Designing a helical minibinder against a probable potassium channel protein

A leucine on a helix near the target's N-terminus sits at the heart of this site, flanked by a threonine and small alanines, with a partly hydrophobic sheet alongside. The target was a probable potassium channel protein from Hyphomicrobiales, possibly just one domain of it, and the binder was a 70-residue miniprotein.

Target: MELRRLNGHGLSLTLVAAVPLFQKLGSAALIEIVRALRPRIVPAGSVICRKGEVGDQMFFIVEGRVTVATPDHPVELGAGNFFGEMALISGDPRSATVSAATEVSLLSLYAVDFQMLSSSSPEIAETIRKTALERRGGAPGLP

Starting binder: MRRRLTDAERDANVSRLLAEDRAEALEILRGLFRAMRDGDPEALERYLAKAQALERRVLRRVDRGRWRPA

Every structure and every change in binding described here was computed, and none was checked by measurement. The binder lay with its first and second helices against the target, both reaching that leucine, L15. Edits always refer to binder residues, and each design was made from the best design so far.

1. L26->W replaced a first-helix leucine resting on target A18, and L48->Q a second-helix leucine on target H9 and G10. With both in place, the binder appeared in the model to outbind the starting design, and both were kept. W26 spread over target A18, V19, P20, V62 and G80, while Q48 made only glancing contacts. Binder R34 also gained a salt bridge to target E63. The broad indole plausibly filled a hydrophobic patch, though neither edit was tested alone.

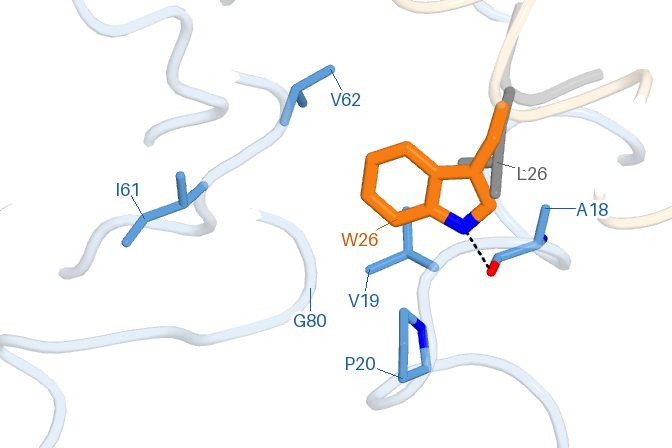
L26->W beside target A18, V19, P20, V62 and G80, with the old side chain gray, the new one orange and target residues blue. In every panel, a dashed line is a polar contact in that particular model; the description keeps to bonds found in a majority of the models.

2. R34->K and R37->Y changed two first-helix arginines, the first paired with target E63, the second lying on target I41 and paired with E103. Modelling suggested far poorer binding. No reliable pose emerged, so the new contacts were unknown, but disturbing both salt bridges at once may have been costly.

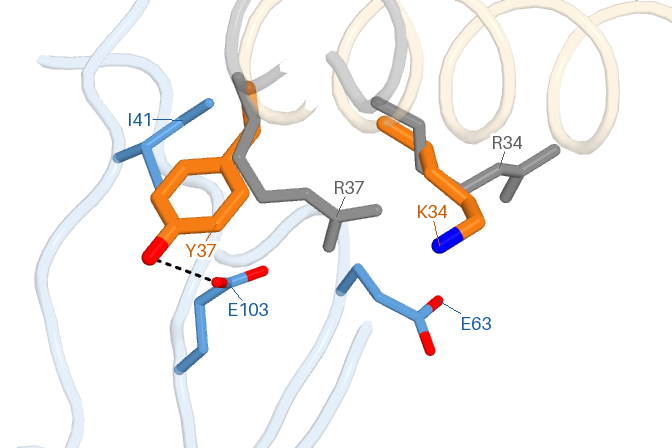
R37->Y and R34->K with target I41, E63 and E103.

3. R30->Y altered a residue against target E63, while L54->N and L59->D removed second-helix leucines from target T14 and L3. This variant, modelled with the target, was seemingly a weaker binder. Y30 lay on target V62 and E63, and N54 hydrogen-bonded to T14, but D59 had no lasting contact and binder R34 lost its salt bridge. The new hydrogen bond perhaps failed to repay the lost hydrophobic packing.

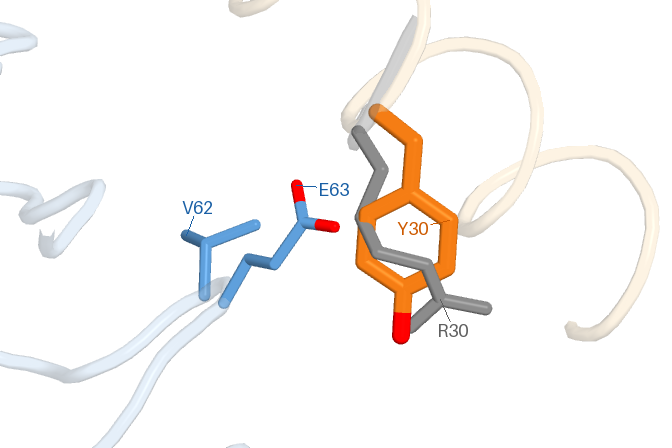
R30->Y with target V62 and E63.

4. V14->M changed a first-helix residue with no consistent contact, and E55->V a second-helix glutamate against target L3 and T14. Carrying these, the complex was predicted to be less stable than with the best design so far. The binder shifted, leaving M14 grazing target L13 and V55 on G10, and binder A51 came off target L15. Valine may have been a poor match for the polar surface around T14.

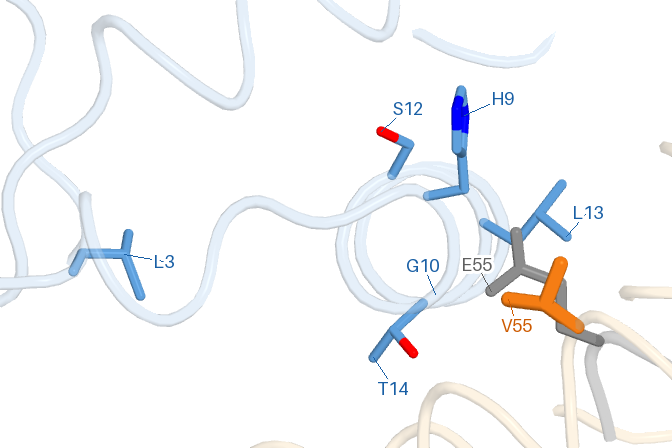
E55->V with target L3, G10, S12 and T14.

5. V14->A came with R22->K, where the arginine brushed target A18 and Q23, and R37->S, where it engaged I41 and E103. The prediction was for probably looser binding. A14 and K22 touched the target only lightly. S37 still met target I41 and hydrogen-bonded to E103, but a neutral serine could not form the salt bridge, which may explain part of the decline.

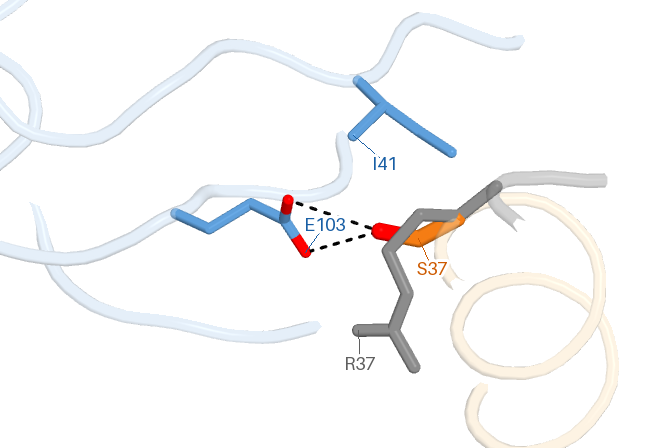
R37->S with target I41 and E103.

6. L17->V and I28->T shrank first-helix residues lying on target A17 and L15, respectively. With these in place, the modelled binder appeared to match the best design so far, and they were not kept. T28 still sat on target L15. V17 lost contact, but binder L18 settled onto target L13, T14 and A17, possibly compensating.

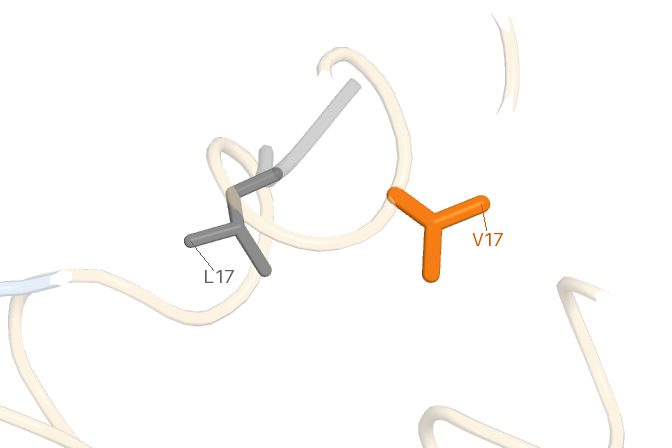
L17->V, with the old binder laid onto the new pose and no target residue near enough to draw.

7. A25->Y enlarged a first-helix alanine against target L15, and E55->V again replaced the glutamate at target L3 and T14. The calculation suggested much poorer binding, and the binder could not be placed with confidence. Design 4 had found a pose with V55, so I suspect the tyrosine was too large for the space against the target helix.

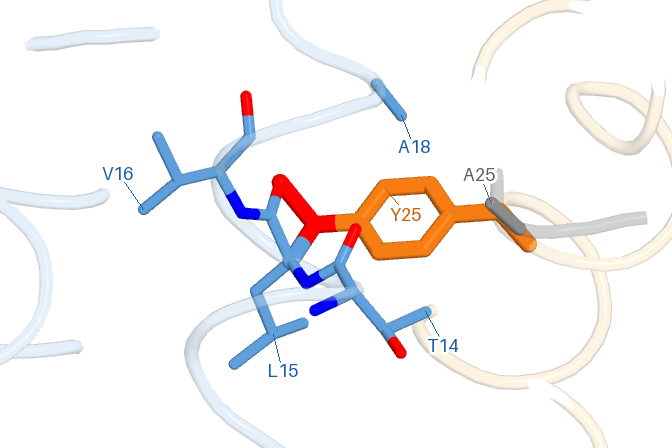
A25->Y with target T14, L15, V16 and A18.

8. L29->W replaced a first-helix leucine on target V62, and A51->E a second-helix alanine on target L15. In the modelled complex, this variant looked the weaker binder. W29 reached target L11, L15, V62 and L107, and E51 hydrogen-bonded to S12. However, the binder moved, pulling its W26 off target P20 and its R34 off E63. The extra bulk probably won local contacts at the expense of the overall fit.

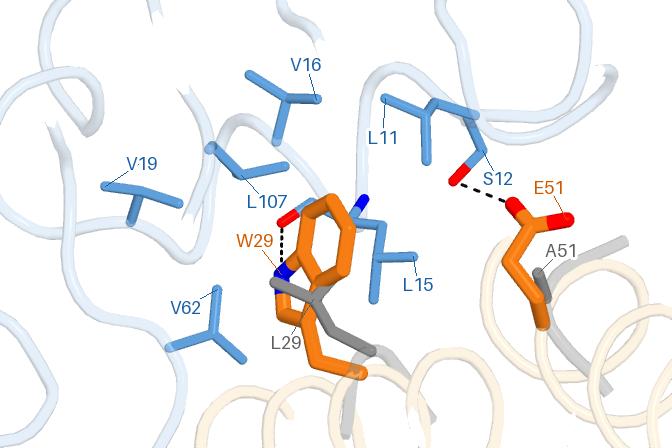
L29->W and A51->E with target L11, S12, L15, V62 and L107.

9. D11->E lengthened a first-helix aspartate that grazed target S27, and E55->D shortened the glutamate on target L3 and T14. Carrying this pair, the complex was computed to be more stable, and it became the best design so far. E11 only brushed target G26, but D55 hydrogen-bonded to S12, T14 and the backbone of L13 and T14. The shorter carboxylate seemed well placed to cap the start of that target helix. The gain came even though binder R34 lost its salt bridge.

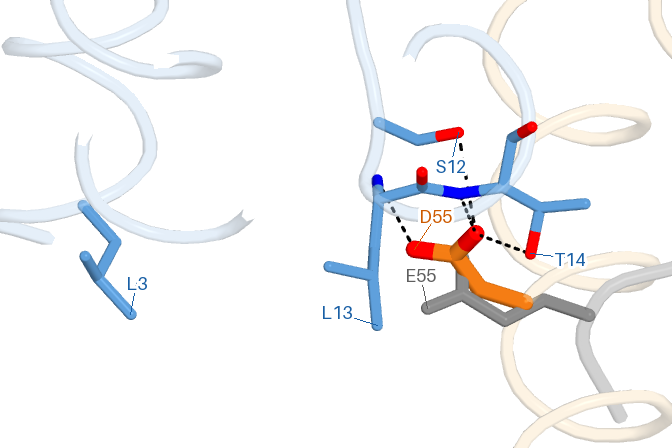
E55->D with target L3, S12, L13 and T14.

10. S15->Q, R30->V and F33->L all fell on the first helix. The serine had grazed target Q23, the arginine lay on E63, and the phenylalanine covered P39, I41, V62 and S105 to L107. Predicted binding was probably tighter, and all three were carried forward. Q15 hydrogen-bonded to the backbone of target L25, and binder E11 now bonded to target S27. V30 made little contact, and L33 kept target P39, V62 and S105. The new hydrogen bonds may have helped, or the smaller side chains may have eased the fit.

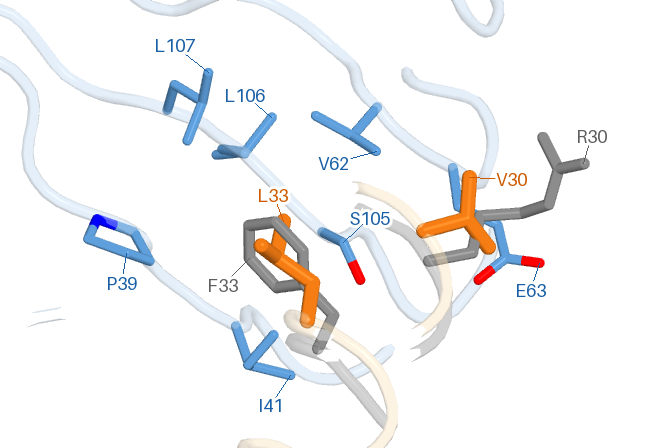
F33->L and R30->V with target P39, I41, V62, E63 and S105 to L107.

11. E11->I and D55->S replaced the carboxylates bonded to target S27 and to S12 and T14, while Q52->H changed a second-helix residue on target L6. With these in place, the binder was predicted to fall far short of the best design so far. I11 lay on target L3, S27 and I31, H52 stayed on L6, and S55 kept a hydrogen bond to T14 but none to S12 or the backbone. Weakening both polar anchors together was the likely cause.

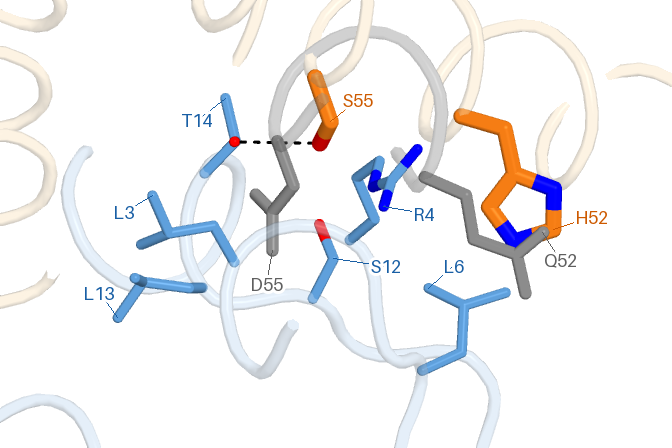
D55->S and Q52->H with target R4, L6, S12 and T14.

12. R22->K changed the arginine on target A18 and Q23, and A51->G the alanine on target L15. Modelling suggested poorer binding. K22 kept the same partners, whereas G51 scarcely reached the target and binder L29 also left target L15. Glycine removed a packing methyl group and may have loosened the second helix.

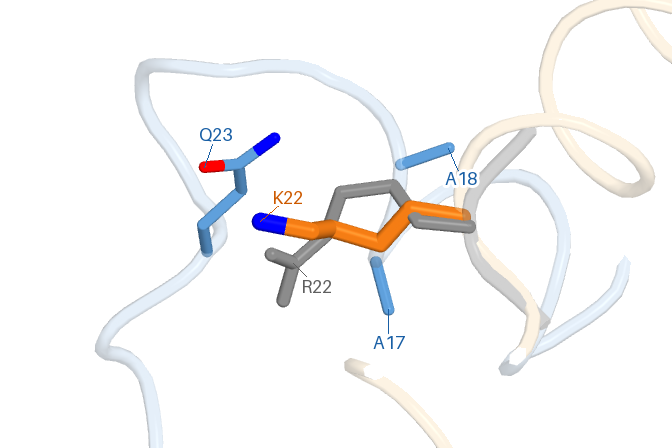
R22->K with target A17, A18 and Q23.

13. V14->L enlarged a valine that by now brushed target S27, and L44->Q changed a second-helix residue with no stable contact. The modelled variant was seemingly a stronger binder, and both edits were kept. L14 rested on target M1 and S27, while Q44 stayed clear of the target. Leucine may have fitted where methionine and alanine had not, although the surrounding sequence had changed and an indirect effect of Q44 remained possible.

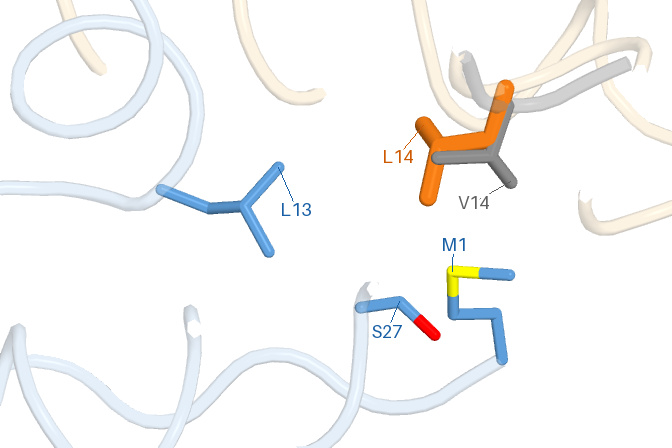
V14->L with target M1, L13 and S27.

14. D21->T changed a first-helix residue without a lasting contact, R22->K the arginine on target A18 and now hydrogen-bonded to Q23, and A25->G the alanine on target L15. Carrying them, the complex appeared about as stable in the prediction, and they were left behind. T21 stayed off the target, K22 kept only A18, and G25 made light contacts. Lysine seemed tolerable here, pointing to A51->G as the likelier trouble in design 12.

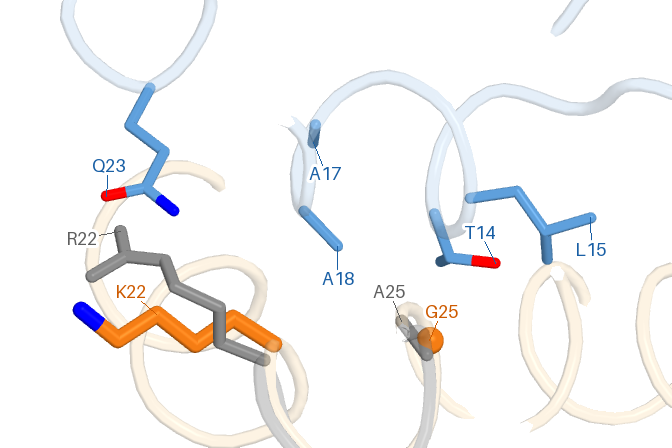
R22->K and A25->G with target T14, L15, A18 and Q23.

15. V30->S changed a valine skimming target V62 and E63, L33->S the leucine on P39, V62 and S105, and R34->F an arginine once more paired with E63. The prediction was for much looser binding. S30 still only skimmed the surface, S33 merely hydrogen-bonded to target S105, and F34 lay against E63 with no charge to offer. Losing hydrophobic cover and a salt bridge together probably explained it.

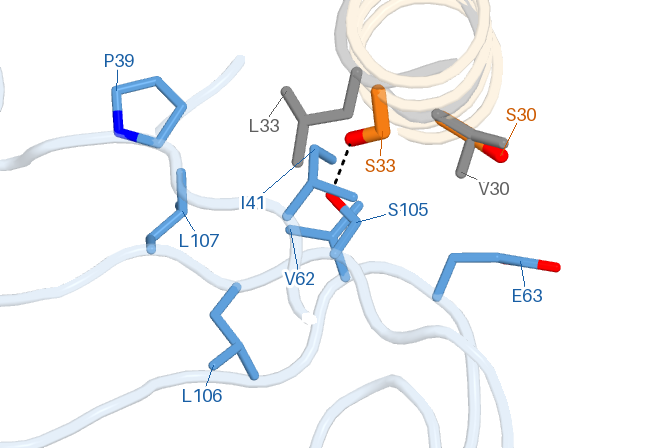
L33->S and V30->S with target P39, V62, E63 and S105.

16. A25->G again trimmed the alanine on target L15, this time with G65->A in a binder loop that made no regular contact. With these in place, the binder was predicted to match the best design so far, which was retained. G25 grazed target T14, L15 and A18, A65 found no partner, and binder W26 came off target P20. Smallness seemed to matter more at position 25 than the methyl group did.

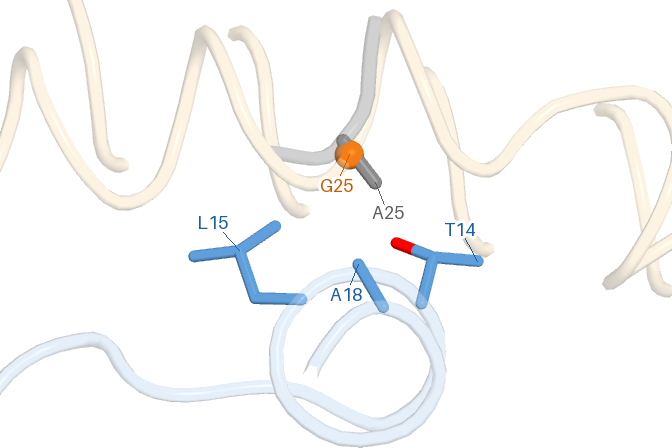
A25->G with target T14, L15 and A18.

17. L29->G removed the side chain on target L15 and V62, and D55->Y replaced the aspartate bonded to target S12 and T14. Modelling suggested far poorer binding and gave no trustworthy pose. Presumably one edit left a hydrophobic gap and the other crowded a small polar site, but their effects could not be separated.

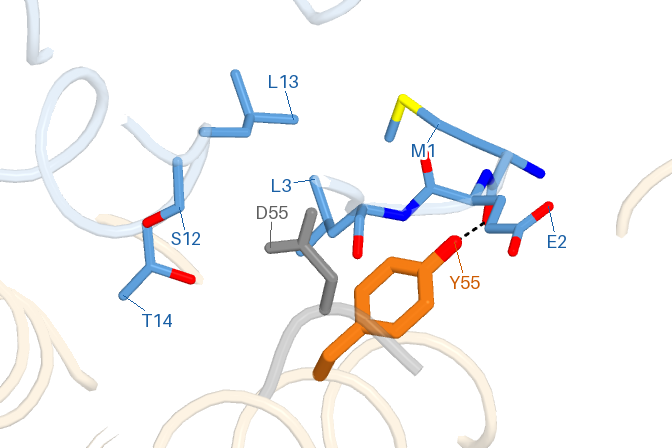
D55->Y with target L3, S12, L13 and T14.

18. V30->I enlarged the valine near target V62 and E63, and R34->L replaced the arginine paired with E63. This variant, modelled on the target, seemed a much weaker binder. I30 made the same faint contacts, and L34 hardly reached target E63 and S105. The lost positive charge was the obvious suspect, though design 9 had managed without the bridge itself, so the contacts did not fully explain the size of the drop.

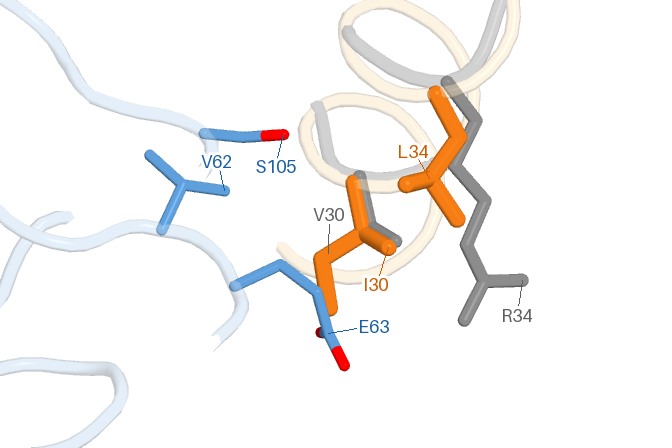
V30->I and R34->L with target V62, E63 and S105.

The best overall was design 13, carrying D11->E, V14->L, S15->Q, L26->W, R30->V, F33->L, L44->Q, L48->Q and E55->D. It was predicted to bind far better than the starting design, with a confidently modelled interface.

Final binder: MRRRLTDAEREANLQRLLAEDRAEAWEILVGLLRAMRDGDPEAQERYQAKAQALDRRVLRRVDRGRWRPA

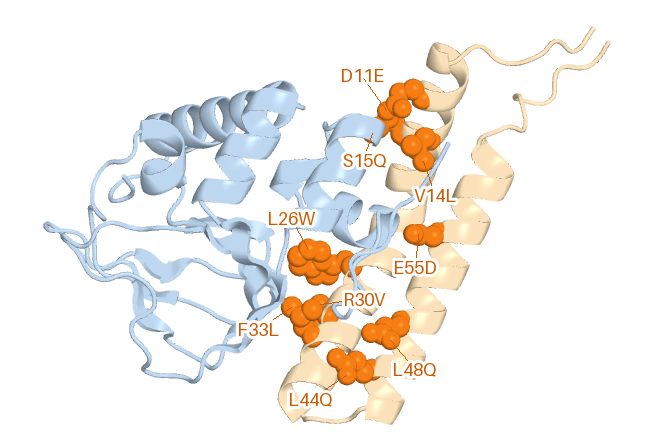
The whole final complex, with the target pale blue, the binder pale orange and side chains that differ from the start as orange spheres.

Since edits came in groups, the lessons for single positions are inferences. The predictions favor a closely fitted hydrophobic center on the binder: tryptophan at 26 over target A18 to P20 and V62, leucine at 29 between target L15 and V62, and leucine at 33 on the sheet. Beside target L15, they favor small residues, alanine or glycine at binder position 25 and alanine at 51.

Around that center, the predictions favor aspartate at binder position 55 for target S12 and T14, glutamate at 11 and leucine at 14 near target S27, glutamine at 15 for the backbone of target L25, and arginines at 34 and 37 facing target E63 and E103. They argue against extra bulk at binder positions 25, 29 and 55, against stripping the side chains at 29, 33 and 51, and against giving up the charges at the rim.